Student: A tryptophan in a loop stands out at the binding site of this target, a DUF317 domain-containing protein from Streptomyces. The binder is a nanobody, and both chains are numbered sequentially.

Target: MWFETSPRHLAGRGDPRHITQALRAAGWSNHSDPDYPHVILASPDQRYALALEPENESYSKWWRISCTSDTENWYAQFGGNTPVEILAGFTDALLAPIPQTAPDVWSTLTAAGWSYTRDERGHELAEHPDGIMQLRRWNRTTSWNTGFIACALLPDSLGGQETVWEAHLGNAPHLAAAFATALVDPAPVARAEFDVPHSHLVTQKPGGRQGNDLAKQHAARLAQARAAAVRNRRTALTTQPIPSSAPAAPIAAGPRR

Starting nanobody: QVQLQESGGGLVQAGGSLRLSCAASGNISRFDQLGWYRQAPGKEREFVAGIDSFQTKYADSVKGRFTISRDNAKNTVYLQMNSLKPEDTAVYYCAASPERDSAEYWGQGTQVTVSS

Backbone model:
């Protein structure tokens, strides 16, 4: 049994096959070691790599996605409770051509009712009205990489904060914009009852007692991913050379020290 | 508070090599970004090399000659400097940016002098 669950930023991780099977349908190759509970995928042109490692000791590095090419280099990572429907904004954008312009991330959030501030030191913060979900970008002289950081944070019982999930979006503007669009989408997502990090913070309504509706939606998603990949290859053949760069391997899991 | 301590600077002839070290008093795995900067006399401080969980980045003037690395077990960041040139003469600073706050940490600097 599944429930329509909202808000999506508190709905928990969901089914990782929402991401991994869509990329496989789009032609990404599987480089996983079957002896380990991980998924390692590379794009057909080898410029993108994705790693999913659910047993990584660093919860914040379950999903790691990278790009290495002559014209584009970035790295993103996503914590284990990042909802796959939000992550899909990022990964589905990998299946499309890079747009000439990207929507402004801050405008996307403020149009959805988030607050935005830029302090006198230039640090930027957008916050959802619930006071839990935020997106920030630091302006520090010691920062040589200025990507967006998304966090869902709750007060803990000791006066600090609990990180429900965290994402580092890298510095590709069009991917950050696609992530932000998925983040603010009010459509509920399907979850099993109470299969969320904090059940008192979400609304769950019976959305379908029939698993075949979810299977049909998933099949349609895979078909869309396949179609997007075909369109992207046709566009690349007509507008720019096929990249010759080898894809970056995902950074090996390890403690930040 | 975290403290950063540079070492390994000195005088070297052009074409030579030096290895700078930056020891941290805290766990550097909690930092989002670690980097090396330099300041020559009469000039503004400039970025040299950086490392985070994802990648390394280098200023154009040092690409192919300098390599940044870190050893989390020793709480240390390194800068291997090869094929040194007189224009690399500067005070080199280690810097760290925490993962989740706006704090900025700097070392005291170490002098590198490259003679021709």
């Amino acid at each position: 049994m599944w429930f329509e669950t909202s808000p999506r930023h508190l709905a928990g991780r969901g089914d990782p096959r929402h991401i991994t099977q869509a990329l496989r349908a789009a032609g990404w190759s599987n480089h996983s070691d079957p002896d380990y509970p991980h998924v390692i995928l590379a794009s057909p042109d080898q410029r993108y790599a994705l790693a999913l490692e659910p047993e990584n000791e660093s919860y914040s590095k379950w999903w790691r996605i990278s790009c290495t090419s002559d014209t584009e280099n970035w790295y993103a990572q996503f914590g284990g409770n990042t909802p796959v429907e939000i992550l899909a904004g990022f990964t589905d954008a990998l299946l499309a051509p890079i747009p000439q312009t990207a929507p402004d991330v801050w405008s996307t959030l403020t149009a959805a009712g988030w607050s935005y501030t830029r302090d006198e030191r230039g640090h930027e913060l957008a916050e959802h009205p619930d006071g839990i979900m935020q997106l920030r970008r630091w302006n520090r002289t010691t920062s040589w990489n200025t990507g967006f950081i998304a966090c869902a944070l709750l007060p803990d019982s000791l006066g600090g904060q609990e990180t429900v999930w965290e994402a580092h979006l890298g510095n590709a503007p069009h991917l950050a914009a696609a992530f932000a669009t998925a983040l603010v989408d009010p459509a509920p997502v399907a979850r099993a009852e109470f299969d969320v990090p904090h059940s008192h913070l979400v609304t769950q309504k019976p959305g379908g007692r029939q698993g075949n509706d979810l299977a049909k939606q998933h099949a349609a998603r895979l078909a869309q991913a396949r179609a997007a990949a075909v369109r992207n290859r046709r566009t690349a053949l007509t507008t720019q050379p096929i990249p010759s760069s080898a894809p970056a391997a995902p950074i090996a899991a390890g403690p930040r020290r | 508070q975290v403290q950063l301590q540079e070492s390994g600077g000195g005088l070297v002839q052009a074409g030579g090599s030096l290895r700078l070290s930056c020891a941290a008093s805290g766990n550097i795995s909690r930092f989002d970004q670690l980097g090396w900067y330099r300041q020559a006399p009469g000039k503004e401080r400039e970025f040299v090399a950086g490392i985070d969980s994802f990648q390394t980045k280098y200023a154009d003037s040092v690409k192919g000659r300098f390599t940044i690395s870190r050893d989390n077990a020793k709480n240390t960041v390194y800068l291997q400097m090869n094929s040194l040139k007189p224009e690399d003469t500067a005070v080199y600073y280690c810097a760290a940016s925490p993962e989740r706050d706006s704090a900025e940490y700097w070392g005291q600097g170490t002098q590198v002098t490259v003679s021709s």

How do they meet?

Tutor: Every structure and effect here comes from computer prediction, with nothing measured. The tryptophan is the target's W144, flanked by the binder's Q33, F47, D52 and K57. The binder's CDR3 runs along target R140 to T142 and reaches a strand surface carrying E166 and H168. Replacements are always in the binder.

Student: Is complex formation favoured or disfavoured by L34V/S53P/R100S?

Tutor: Disfavoured, in the prediction. Serine is too short and uncharged to keep the salt bridge from R100, in CDR3, to target E166. In CDR1, L34 bonds to target W144 through its backbone, while proline would stiffen CDR2 at the peripheral S53. The mutant has no reliable placement, so the cause is open.

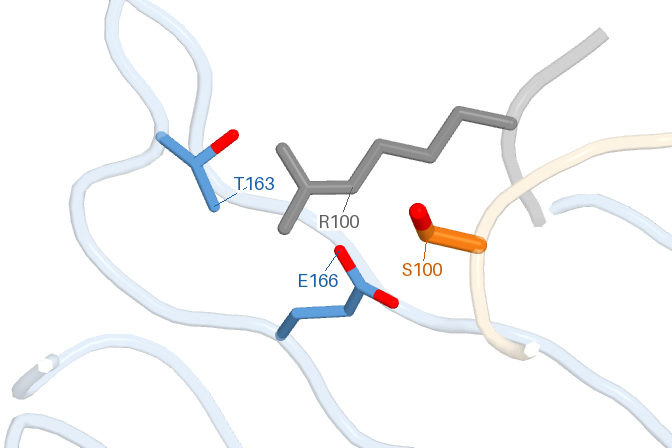
R100S near target T163 and E166, with the old side chain gray, the new one orange and target residues blue. The close-ups each come from a single predicted structure, whose polar contacts are dashed; a bond that most other predictions lack is treated as absent in the text.

Student: Is S97Y/R100L/E104D tolerated without loss of affinity?

Tutor: No, predicted affinity drops, and the binding mode becomes uncertain. In CDR3, S97 hydrogen-bonds to target T142, R100 pairs with target E166, and E104 reaches target R121 and T141. A bulky ring, a lost charge and a shortened acid could each disturb that polar network.

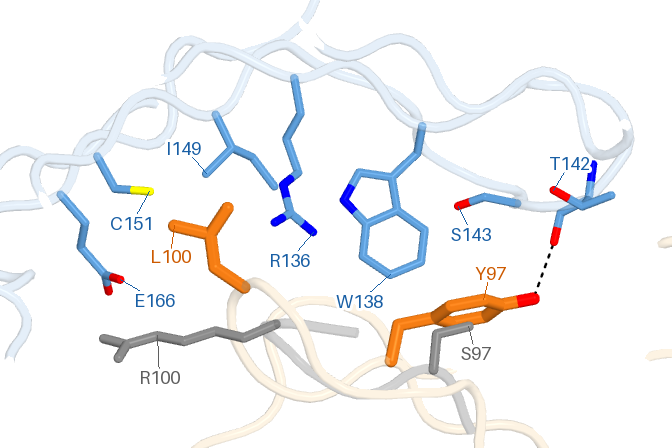
R100L and S97Y with target residues including W138, T142, I149 and E166.

Student: Is G50L/I51L harmful or helpful?

Tutor: Harmful, the modelling suggests. Both CDR2 residues only graze target W144. Leucine in place of glycine might crowd the tryptophan, but without a dependable complex that is a guess.

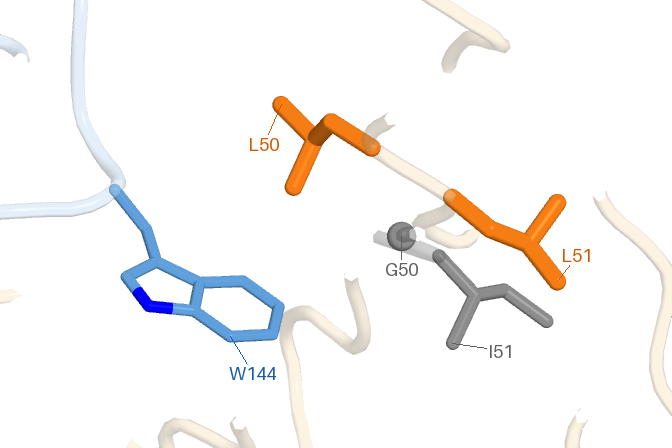
G50L and I51L beside target W144.

Student: Does S53G/P98T/R100Q favour or disfavour the complex?

Tutor: It is predicted to disfavour it, leaving no clear arrangement. Glutamine cannot reproduce R100's charge pairing with target E166. The other replacements may loosen CDR2 and CDR3, where P98's backbone bonds to target R140.

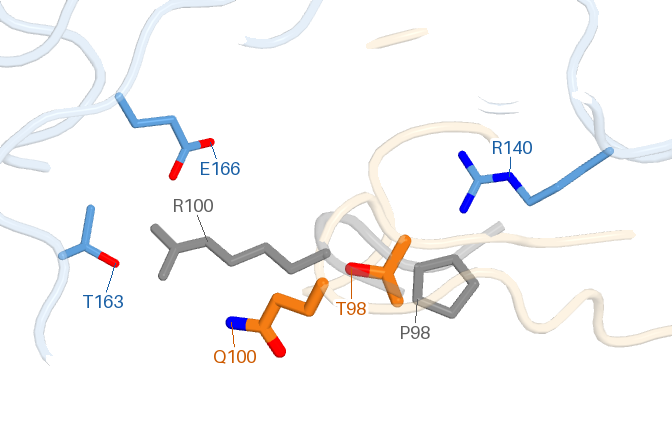
R100Q and P98T overlaid on the earlier design's pose, with target R140, T163 and E166.

Student: Does affinity survive F54N/D101T/S102N?

Tutor: No, some is expected to be lost. Asparagine lacks the ring that F54, in CDR2, lays against target Y75 and Q77. In CDR3, D101's backbone bonds to target R140, and S102 sits against target H123 and W138. The mutant's position is too uncertain to show which change matters.

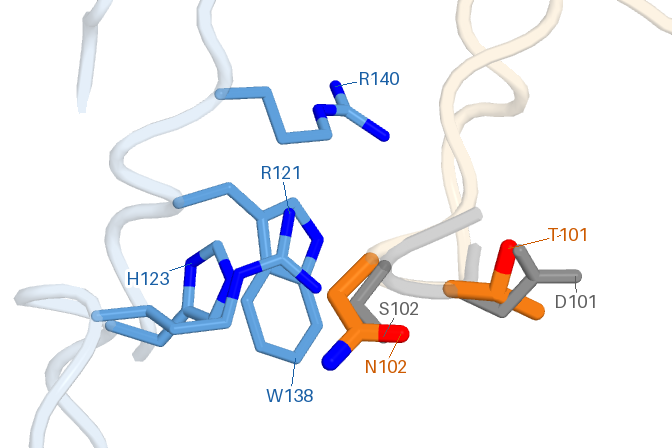
S102N and D101T among target R121, H123, W138 and R140.

Student: Does Q55L/P98S harm or help?

Tutor: It appears to harm predicted binding, and no convincing complex forms. Q55, in CDR2, merely brushes target W144 and N145, and serine could in principle keep P98's backbone bond. The contacts leave this one unexplained.

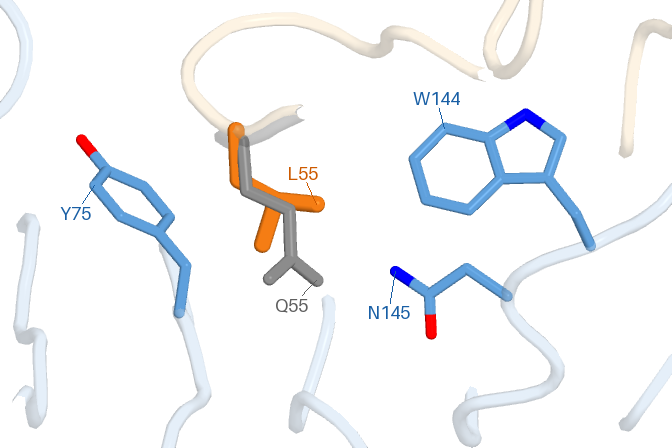
Q55L overlaid on the earlier design's pose, near target Y75, W144 and N145.

Student: Is complex formation favoured or disfavoured by Q33S/D52G?

Tutor: Favoured, by the prediction, and this becomes the current lead. Q33 in CDR1 hydrogen-bonds to the backbone of target W144 and N145, and D52 in CDR2 bonds to N145. Serine and glycine give those up and only skim the loop. Relief of crowding is conceivable, but the contacts do not account for the gain.

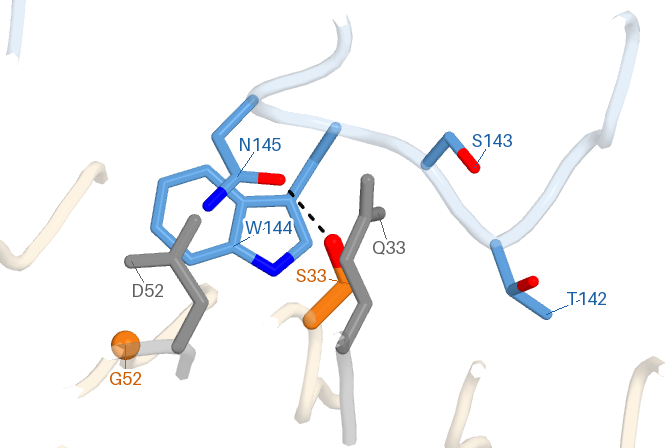
Q33S and D52G beside target T142, S143, W144 and N145.

Student: Is E99Y/R100Y/D101E tolerated on that lead?

Tutor: No, predicted affinity falls sharply. Removing E99 should ease a like-charge approach to target E166, but R100's salt bridge goes too, and the neighbouring acid grows longer. With no trustworthy fit for the rebuilt CDR3, no single replacement can be blamed.

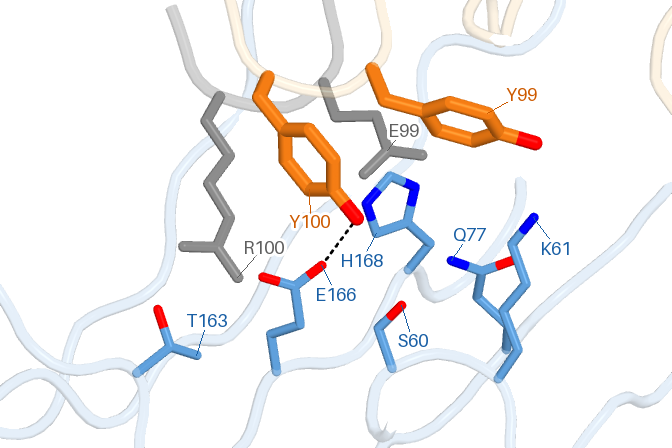
E99Y and R100Y with target residues including Q77, T163, E166 and H168.

Student: Is S97N/D101G/E104N harmful or helpful?

Tutor: Very harmful, as modelled, with no settled binding mode. All three residues engage the target stretch from R140 to T142 through hydrogen bonds. Altering the reach of two side chains and adding a flexible glycine may spoil that match.

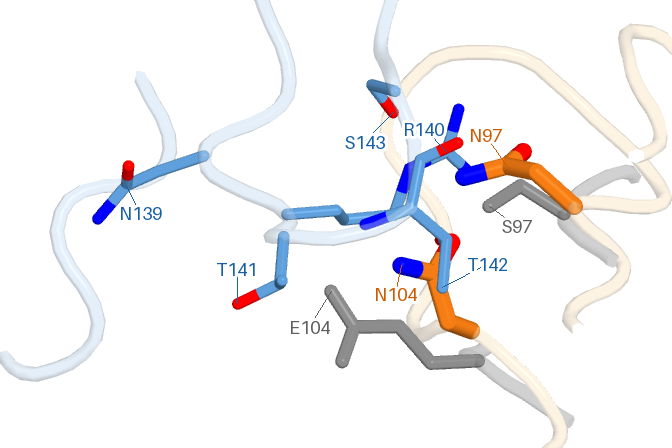
E104N and S97N overlaid on the earlier design's pose, along target N139 to S143.

Student: Does S33N/G52D/P98R favour or disfavour complex formation?

Tutor: The prediction favours it, making it the current lead. N33 rests against target T142, and the restored D52 regains target W144 and N145. R98 keeps proline's backbone bond to target R140. Meanwhile the binder's E99 leaves target E166 for a salt bridge with R140 and contact with I149. Trading repulsion for attraction plausibly helps, though the credit belongs to the set.

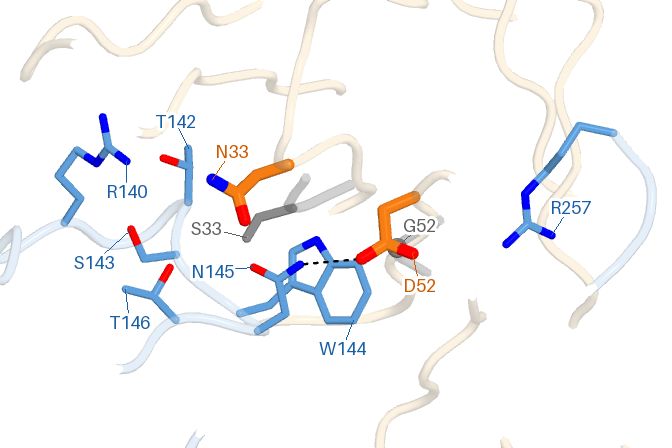
S33N and G52D with target residues including R140, T142, W144 and N145.

Student: Is E99Y/R100Y/S102P tolerated without loss of affinity?

Tutor: Yes, and predicted affinity even improves greatly, so this is now the current lead. Y99 gives up the salt bridge to target R140 but keeps target T146, I149 and H168 and adds Y75 and Q77. Y100 leaves target T163, lies against I149, E166 and A167, and hydrogen-bonds to Q77 and the H168 backbone. P102 keeps the contact with target W138 and may steady CDR3.

Tyrosine offers both a broad ring and a hydroxyl, which seems to suit this mixed surface. The same pair fares badly alongside D101E on the earlier lead, so its value evidently depends on the surrounding residues.

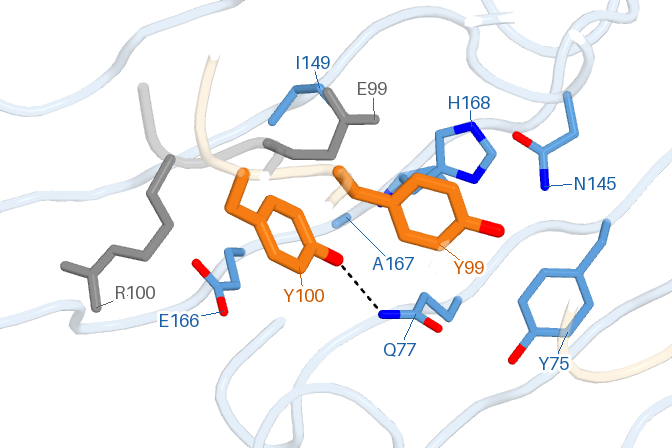
E99Y and R100Y with target residues including Y75, Q77, I149, E166 and H168.

Student: Is I28L/N33S harmful or helpful?

Tutor: Strongly harmful, the prediction says. Position 28 in CDR1 has no lasting target contact with either side chain. N33 in the current lead touches and hydrogen-bonds to target N145, whereas serine bonds to W144 instead. The binder also loses D32's backbone bond to N145 and Y99's contact with target T146, suggesting a weaker grip on this loop.

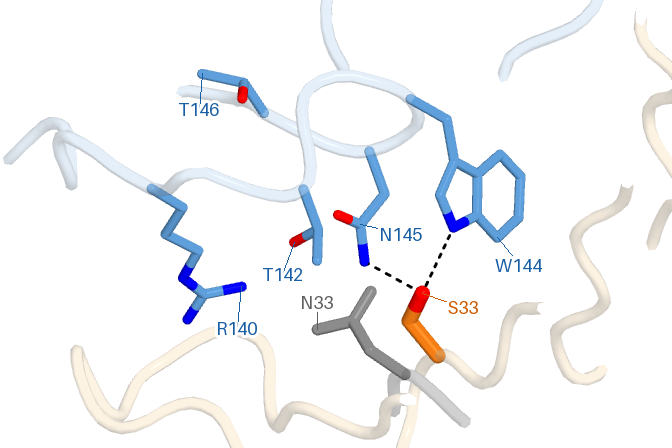
N33S near target R140, T142, W144, N145 and T146.

Student: Is the complex favoured or disfavoured by I28L/D101E?

Tutor: Neither; predicted formation is about the same, and the lead stays. L28 remains away from the target, and E101 keeps the backbone bond to target R140, which either acid can supply. Since I28L looks harmless here, N33S is the likely cause of the previous loss.

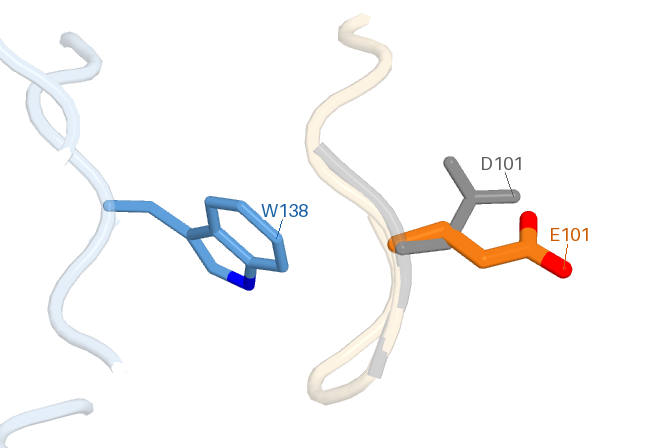
D101E near target W138.

Student: Can N33S/S53P/D101E be made without losing affinity?

Tutor: No, the expected loss is large, and the placement is unreliable. D101E already looks tolerable and S53 has no persistent contact, so suspicion falls again on losing N33's bond to target N145. Proline might also distort CDR2. Serine at 33 is part of an earlier gain, so any need for asparagine seems specific to the current lead.

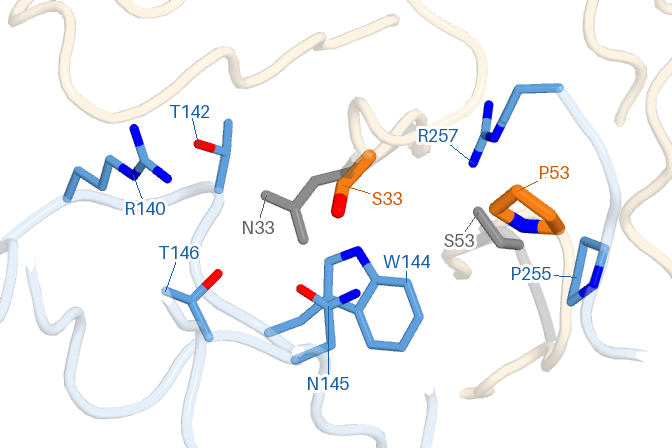
N33S and S53P overlaid on the earlier design's pose, with target residues including T142, W144, N145 and P255.

Student: Does N33Q/Q55E/Y99P harm or help?

Tutor: It harms predicted binding severely, and no credible complex remains. Proline removes Y99's ring from target Y75, I149 and H168 and constrains the backbone where it bonds to W138. Glutamine may overreach target N145, and E55 puts a charge where Q55 now leans on target W144. Any of these could contribute.

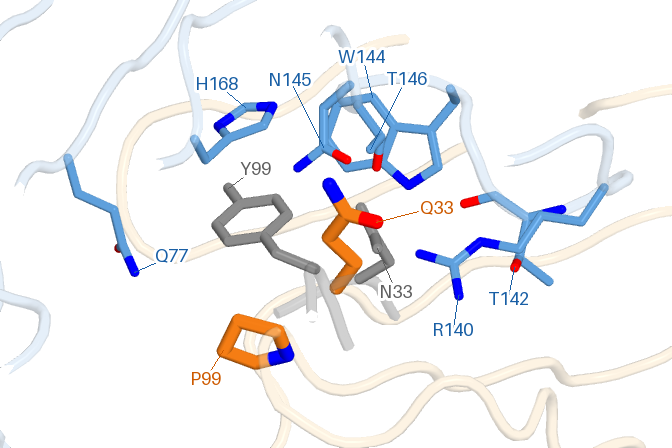
Y99P and N33Q overlaid on the earlier design's pose, with target residues including Q77, W144, N145 and H168.

Student: Is complex formation favoured or disfavoured by D52S/S53A/R98G?

Tutor: Neither, as computed, so the lead is kept. S52 still touches target W144 but drops the bond to N145, A53 stays out of contact, and G98 keeps the backbone bond to target R140. Other contacts shift, with the binder's Q55 gaining a bond to target N73. The larger side chains at 52 and 98 look dispensable in this combination.

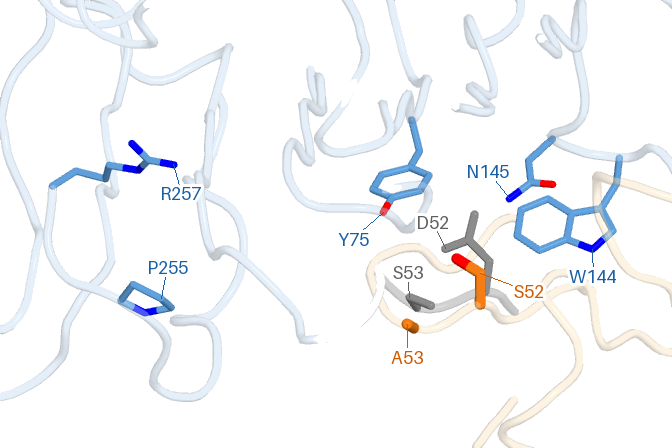
D52S and S53A with target residues including Y75, W144 and N145.

Student: Which design comes out best overall?

Tutor: The one carrying Q33N/P98R/E99Y/R100Y/S102P relative to the start, with D52 restored. Its predicted binding is far better, and its interface is modelled with confidence.

Final nanobody: QVQLQESGGGLVQAGGSLRLSCAASGNISRFDNLGWYRQAPGKEREFVAGIDSFQTKYADSVKGRFTISRDNAKNTVYLQMNSLKPEDTAVYYCAASRYYDPAEYWGQGTQVTVSS

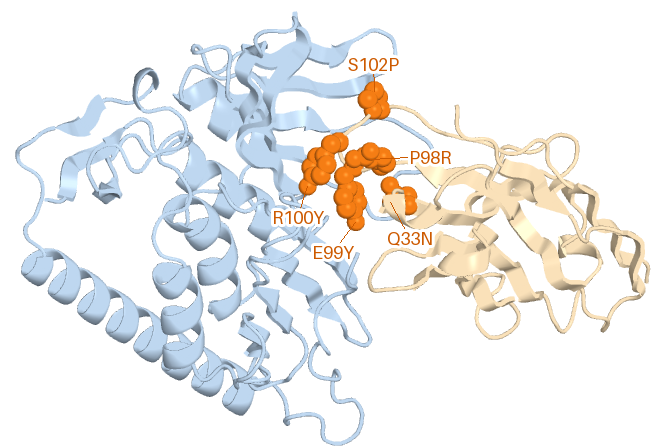
The whole final complex, with the target pale blue, the binder pale orange and side chains that differ from the start as orange spheres.

Student: What does this target want from a binder?

Tutor: The predictions favour tyrosines at binder positions 99 and 100, covering the target surface around Y75, Q77, I149 and H168, in the company of P102 against target W138. In that setting they favour asparagine at 33 for target N145. The binder's F47, D52, Q55 and K57 surround target W144, and the ring of F54 meets target Y75. The binder's S97 and E104 supply hydrogen bonds at target T142, with framework Y37 and W106 alongside, though none of these is tested alone.

Binder positions 98 and 101 hold target R140 through their backbones and allow some variation, as do 28 and 52. The changes to avoid, by these predictions, are serine at 33 once the tyrosines are in place, and combinations that put proline at 53 or 99, add bulk at 50, or alter 97 and 104 together.